The starting design is a 65-residue minibinder directed against a Cyclic-phosphate processing Receiver domain-containing protein, on which it rests by its second helix. All structures and binding outcomes described here come from computational prediction, not from measurement.

Target sequence: MELTKRLLFLDEIRYPIEAHHYTKQDIFLRKDWHIVRNYEQFVSRILEKGLPEMISFDHDLADEHYLNPDSQEFVEKTGYDCAKWLVEYCMDNYLDLPKFYCHSMNPVGKENIESLLKNFKNY

Starting binder sequence: MSKEERRKILEPKNAKQILKNVKKGVKDFRDLVEKKGLSLEFAKIYFEQSIDESIDNANDELDRV

Predicted starting complex, target first:
């Protein structure tokens, strides 16, 4: 069973069918998605199970960093941070980047993630 | 994984959490169809994915033990 979840879906609250609804990408209908809900789960999954065949990223993973001046210490990591960790992990371990997609509805976040991953893949 | 191995993964602790997620999934299924007007097919897949996540989490917990 550990090898049957070949796809990794990073999203704080959604399921792949929701991403299918607005992206129209049939890949989200596959039955072998494993879901991680934050940066820590993303990193732990890859360290424990290895690289998936494909990762789909969201950018906005948490809303815990509110407009509260006293909450500076609670900066949550984003999907971009996950992508950055992934690039460093692959570089440090001489691994090729898995296939990737960004299902984020945040257009700036999507562009940042895609640019990071595409730039690494090209080198 | 055999059917027998899957039954072992559903230990009482994991079964309680799966049941909690099933109850939430049923409510979400109704809301998707009745309140948001999404298709039955969408709601069915949503429910299946939510249950599958619960089973995956239970399997991962068992693997760490």

At one end of the interface, binder residues Phe42, Ile45, Tyr46, Gln49 and Ser50 cover a patch formed by target Tyr15, Pro16, Ile17, Glu18 and His21. Binder Glu48 pairs with target Lys31, and binder Glu53 reaches target Tyr15, Ile35 and Arg37. Further along, binder Asp52, Asp56, Asp60, Asp63 and Arg64 form salt bridges. This design is the current lead at the outset, and every replacement is made in the binder.

In the first trial, with p.Gln49Arg, predicted engagement of the target wanes sharply. Gln49 lies against target Tyr15, Pro16 and Ile17 and hydrogen-bonds to the backbone of Ile17 and Phe28. The arginine variant cannot be placed reliably, which suggests that a longer, charged side chain cannot reproduce the fit of the neutral amide.

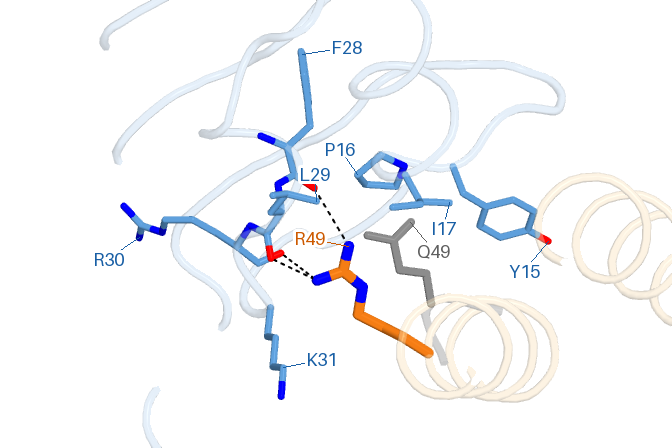
The p.Gln49Arg site with target Tyr15, Pro16, Ile17 and Phe28, showing the old side chain in gray, the new in orange and target residues in blue. These views use one predicted model apiece and draw its polar contacts as dashes; the text goes by what most predictions agree on, which may be fewer bonds.

The next trial combines p.Phe42Ile, p.Ser50Leu and p.Asp60Asn, which, per the model, probably lower affinity. Originally, Phe42 covers target Ile17, Glu18 and His21, Ser50 touches Tyr15, and Asp60 pairs with Arg45. The variant's position is uncertain, and the loss cannot be divided among the removed ring, the added bulk and the neutralized charge.

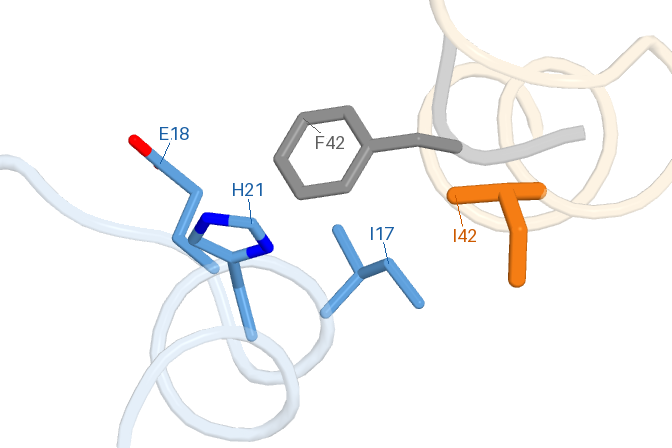
The p.Phe42Ile site with target Ile17, Glu18 and His21.

The p.Glu53Leu variant is predicted to bind less strongly than the current lead. Leucine still contacts target Tyr15 and Ile35, but cannot make the glutamate's hydrogen bond to Tyr15 or its salt bridge to Arg37. Binder Gln49 also loses its bond to target Phe28, and binder Asp52 and Asp60 lose their salt bridges. Nonpolar contact alone seems insufficient here.

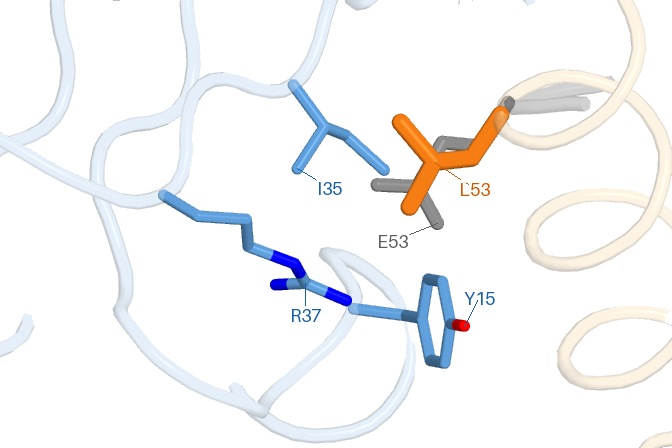
The p.Glu53Leu site with target Tyr15, Ile35 and Arg37.

The combination of p.Gln49Leu, p.Glu53Tyr and p.Asp60Asn merits a look, as it severely impairs modelled binding. No dependable arrangement of the complex emerges. Leucine has no amide to offer the target backbone, and the acids that paired with target Arg37 and Arg45 are gone; any of these losses could contribute.

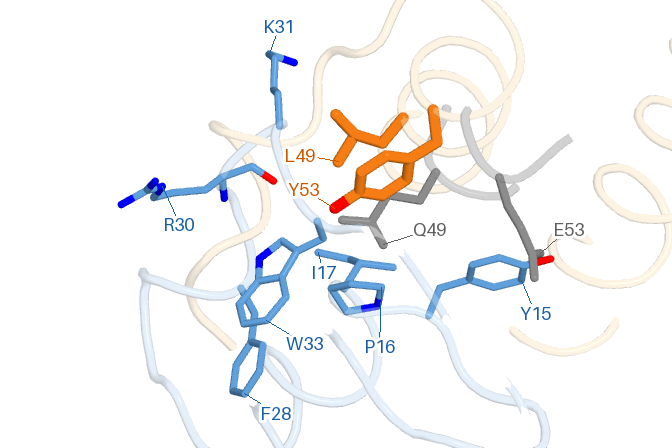
The p.Glu53Tyr and p.Gln49Leu sites, superimposed on the earlier pose, with target Tyr15, Pro16, Ile17 and Phe28.

For p.Ser2Thr, we would expect binding to be much stronger than that of the current lead. The replacement adds a methyl group in a loop at the binder's amino terminus, where neither residue touches the target consistently, so the contacts do not explain the gain. This variant becomes the current lead.

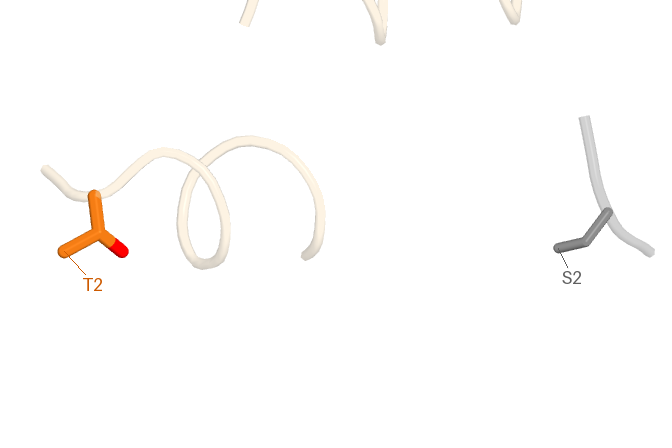
The p.Ser2Thr site, with the old binder superimposed on the new pose and no target residue near enough to draw.

With p.Asn14Leu, p.Lys36Glu and p.Tyr46Arg together, predicted engagement intensifies. Positions 14 and 36, in the binder's first helix, have no lasting target contact before or after. Tyr46 lies on target Tyr15, Ile17 and Glu18; arginine stays against the first two and forms a salt bridge with Glu18. The charges are complementary, but this trial cannot single out a cause. All three replacements are carried forward.

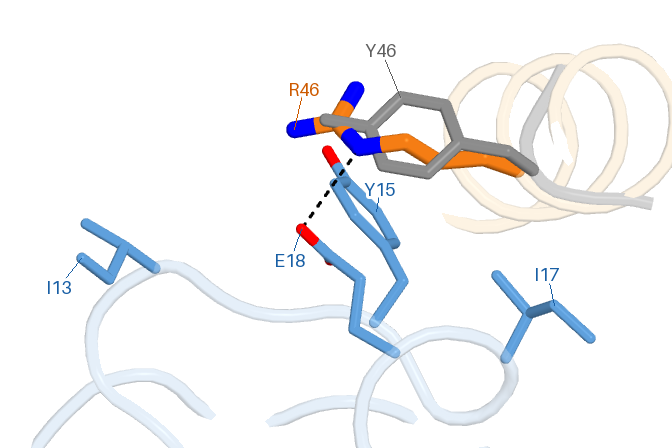
The p.Tyr46Arg site with target Tyr15, Ile17 and Glu18.

Per the model, p.Glu53Tyr on its own probably lowers affinity. The ring rests on target Tyr15, Ile35 and Arg37, and binder Asp56 and Asp60 gain contacts with target His34. Yet, as with leucine, the hydrogen bond to Tyr15 and the salt bridge to Arg37 disappear, suggesting that the carboxylate matters more than added surface.

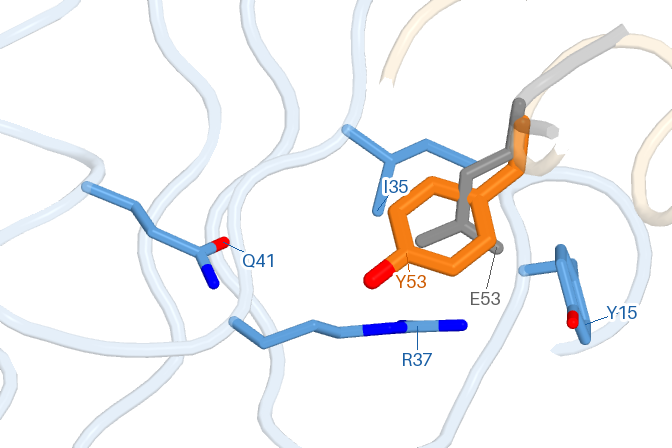
The p.Glu53Tyr site with target Tyr15, Ile35 and Arg37.

When the reversion p.Arg46Tyr is assessed, the variant is predicted to bind about as strongly as the current lead. Tyrosine gives up the salt bridge to target Glu18 while covering Tyr15, Ile17 and Glu18. Either large side chain evidently serves, so the earlier gain may owe more to the replacements at binder positions 14 and 36. Arg46 is retained.

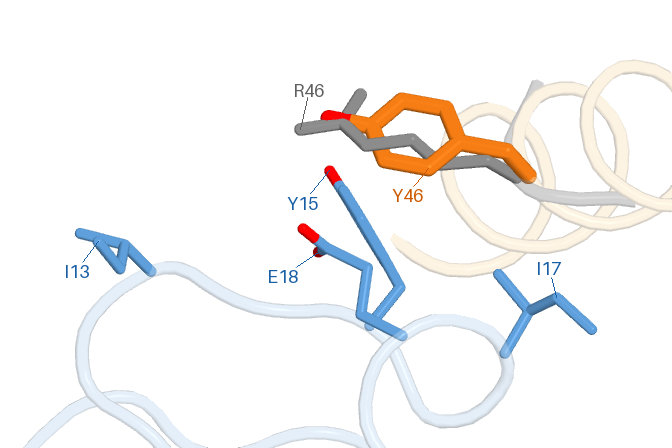
The p.Arg46Tyr site with target Tyr15, Ile17 and Glu18.

The replacement p.Phe42Asn deserves attention, because it greatly impairs predicted binding. Where phenylalanine spans target Ile17, Glu18 and His21, the small, polar asparagine only grazes Ile17, and binder Glu53 no longer packs against target Tyr15. The broad nonpolar ring probably helps seat the whole helix.

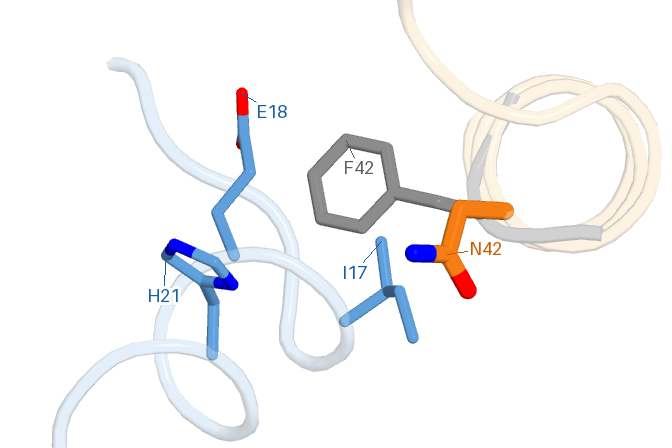
The p.Phe42Asn site with target Ile17, Glu18 and His21.

For the variant carrying p.Leu38Tyr, p.Asn59Glu and p.Asp63Glu, we would expect binding on par with the current lead. In the loop preceding the binder's second helix, Tyr38 settles against target His21, which leucine only brushes. Position 59 still makes no sustained contact, and Glu63 preserves the salt bridge to target Lys49. The added packing brings no evident net benefit, and the set is not kept.

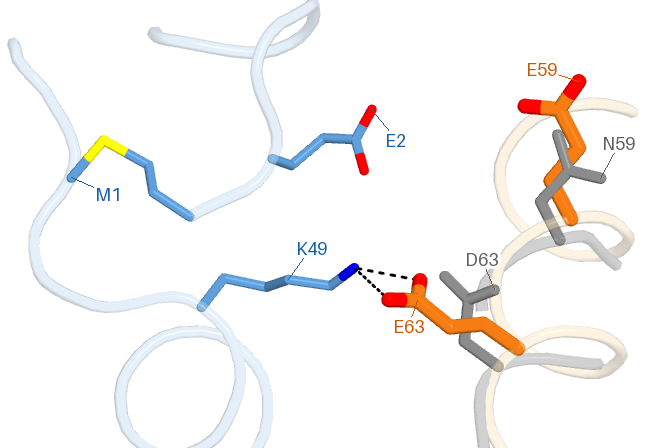
The p.Asp63Glu and p.Asn59Glu sites with target Met1, Glu2 and Lys49.

With p.Leu38Ala, p.Asp52Gln and p.Asp60Thr, computed engagement of the target grows stronger. Ala38 loses the faint contact with target His21. The salt bridges from positions 52 and 60 to target Lys5 and Arg45 give way to light touches, Gln52 on Arg6 and Thr60 on His34 and Glu48. Meanwhile, binder Asp56 switches from target Lys5 to Arg6 and comes to lie against His34. This rearrangement may underlie the gain, although no replacement is isolated. The variant becomes the current lead.

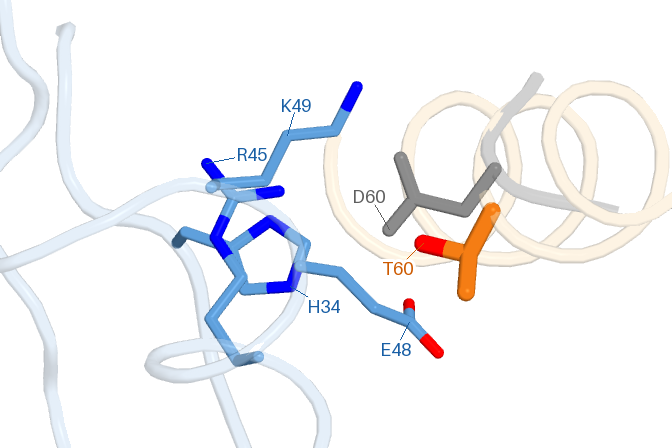
The p.Asp60Thr site with target His34, Arg45, Glu48 and Lys49.

Together, p.Ser50Asp, p.Asp63Ser and p.Arg64Gln probably lower affinity steeply, according to the model, which finds no trustworthy placement. The set puts a charge where serine meets target Tyr15 and removes the charges that paired with target Lys49 and Glu48. Either the close-lying acid or the weakened hold at the helix end could be responsible.

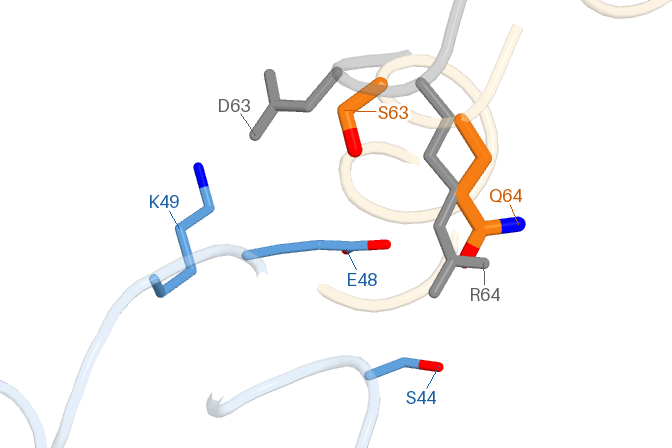
The p.Arg64Gln and p.Asp63Ser sites, superimposed on the earlier pose, with target Ser44, Glu48 and Lys49.

The p.Glu48Met variant is predicted to bind far less strongly than the current lead, and its position on the target is unresolved. Methionine is similarly long and flexible but uncharged, so it cannot sustain the salt bridge from binder Glu48 to target Lys31. That pairing appears to be an important anchor.

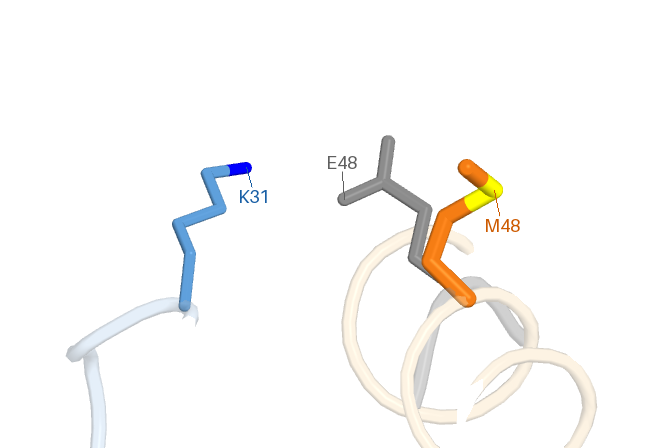
The p.Glu48Met site, superimposed on the earlier pose, with target Lys31.

The replacement p.Asp56Gln is instructive in that it impairs modelled binding. Aspartate pairs with target Arg6 and lies against His34. Glutamine contacts His34 and Ile35, hydrogen-bonding to the former and to the backbone of the latter, but forfeits the salt bridge. Binder Asp63 also ends up near the like charge of target Glu2. The new bonds apparently fail to offset these electrostatic costs.

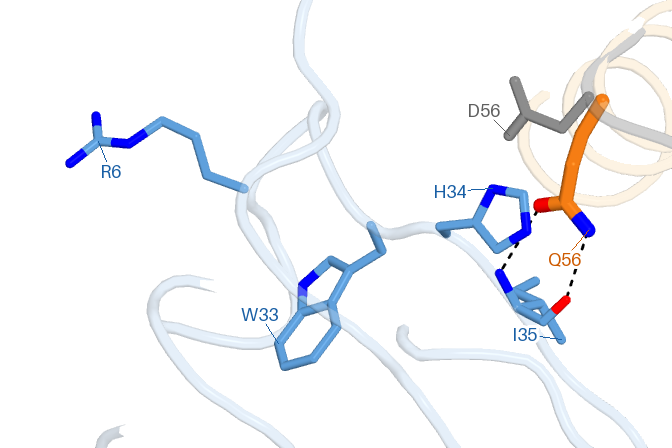
The p.Asp56Gln site with target Arg6, His34 and Ile35.

With p.Gln49Ser, p.Glu53Ala and p.Asp56Gln, we would expect much weaker binding than with the current lead. No convincing complex is obtained. Serine is probably too short to reach the target backbone as Gln49 does, and the acids facing target Arg37 and Arg6 are both removed, consistent with earlier losses at these positions.

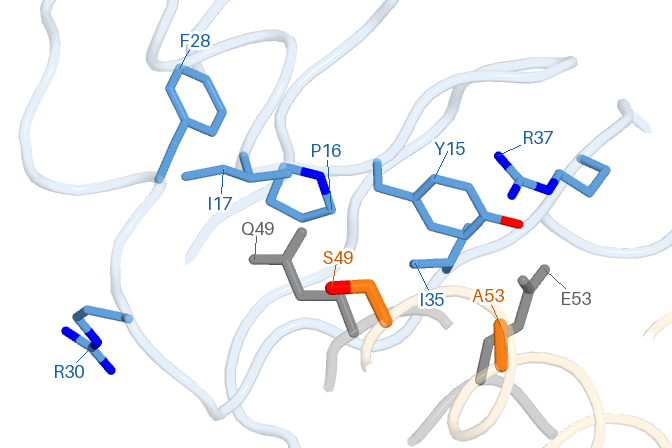
The p.Gln49Ser and p.Glu53Ala sites with target Tyr15, Ile17, Phe28, Ile35 and Arg37.

With p.Arg46Ser, p.Gln52Thr and p.Arg64Lys, predicted engagement falls away markedly, leaving the binder's placement in doubt. Gln52 only skims target Arg6, and lysine retains the charge with which Arg64 meets target Glu48. Serine, however, lacks the bulk with which arginine or tyrosine covers target Tyr15, Ile17 and Glu18, making it a plausible but unproven cause.

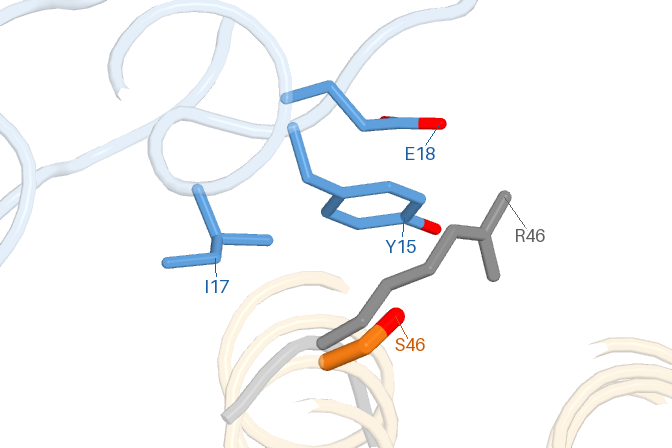
The p.Arg46Ser site, superimposed on the earlier pose, with target Tyr15, Ile17 and Glu18.

The best design overall carries p.Ser2Thr, p.Asn14Leu, p.Lys36Glu, p.Leu38Ala, p.Tyr46Arg, p.Asp52Gln and p.Asp60Thr. It is predicted to bind far better than the starting design, through a confidently modelled interface.

Final binder sequence: MTKEERRKILEPKLAKQILKNVKKGVKDFRDLVEKEGASLEFAKIRFEQSIQESIDNANTELDRV

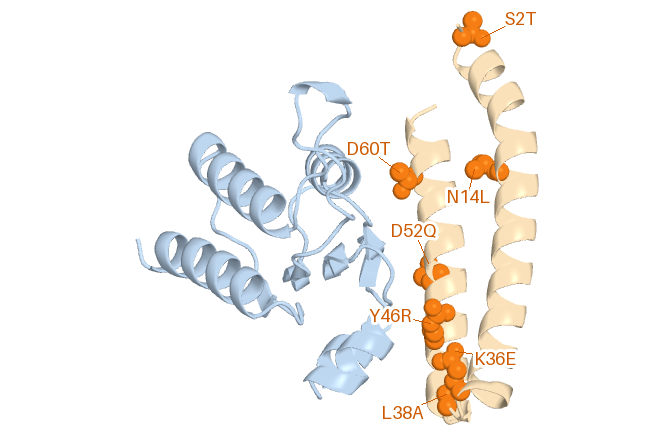
The final complex, with the target in pale blue, the binder in pale orange and side chains differing from the start as orange spheres.

Against this target, the predictions favor a helix that covers the patch around target Tyr15 and Ile17 with a broad nonpolar ring at binder position 42 and a large residue, arginine or tyrosine, at 46. Glutamine is preferred at 49, where its amide bonds to the target backbone. Acidic side chains are favored at binder positions 48, 53 and 56, facing target Lys31, Arg37 and Arg6. Binder Ile45, Ser50, Asp63 and Arg64 complete the interface, although none is tested alone.

The predictions argue against a small polar residue at 42, arginine at 49, and trading those three acids for neutral residues, even ones that add packing or hydrogen bonds. Not every salt bridge is needed, since those from binder positions 52 and 60 are lost in an improved design. Positions away from the interface also repay exploration, as Thr2 shows, even when contacts offer no explanation.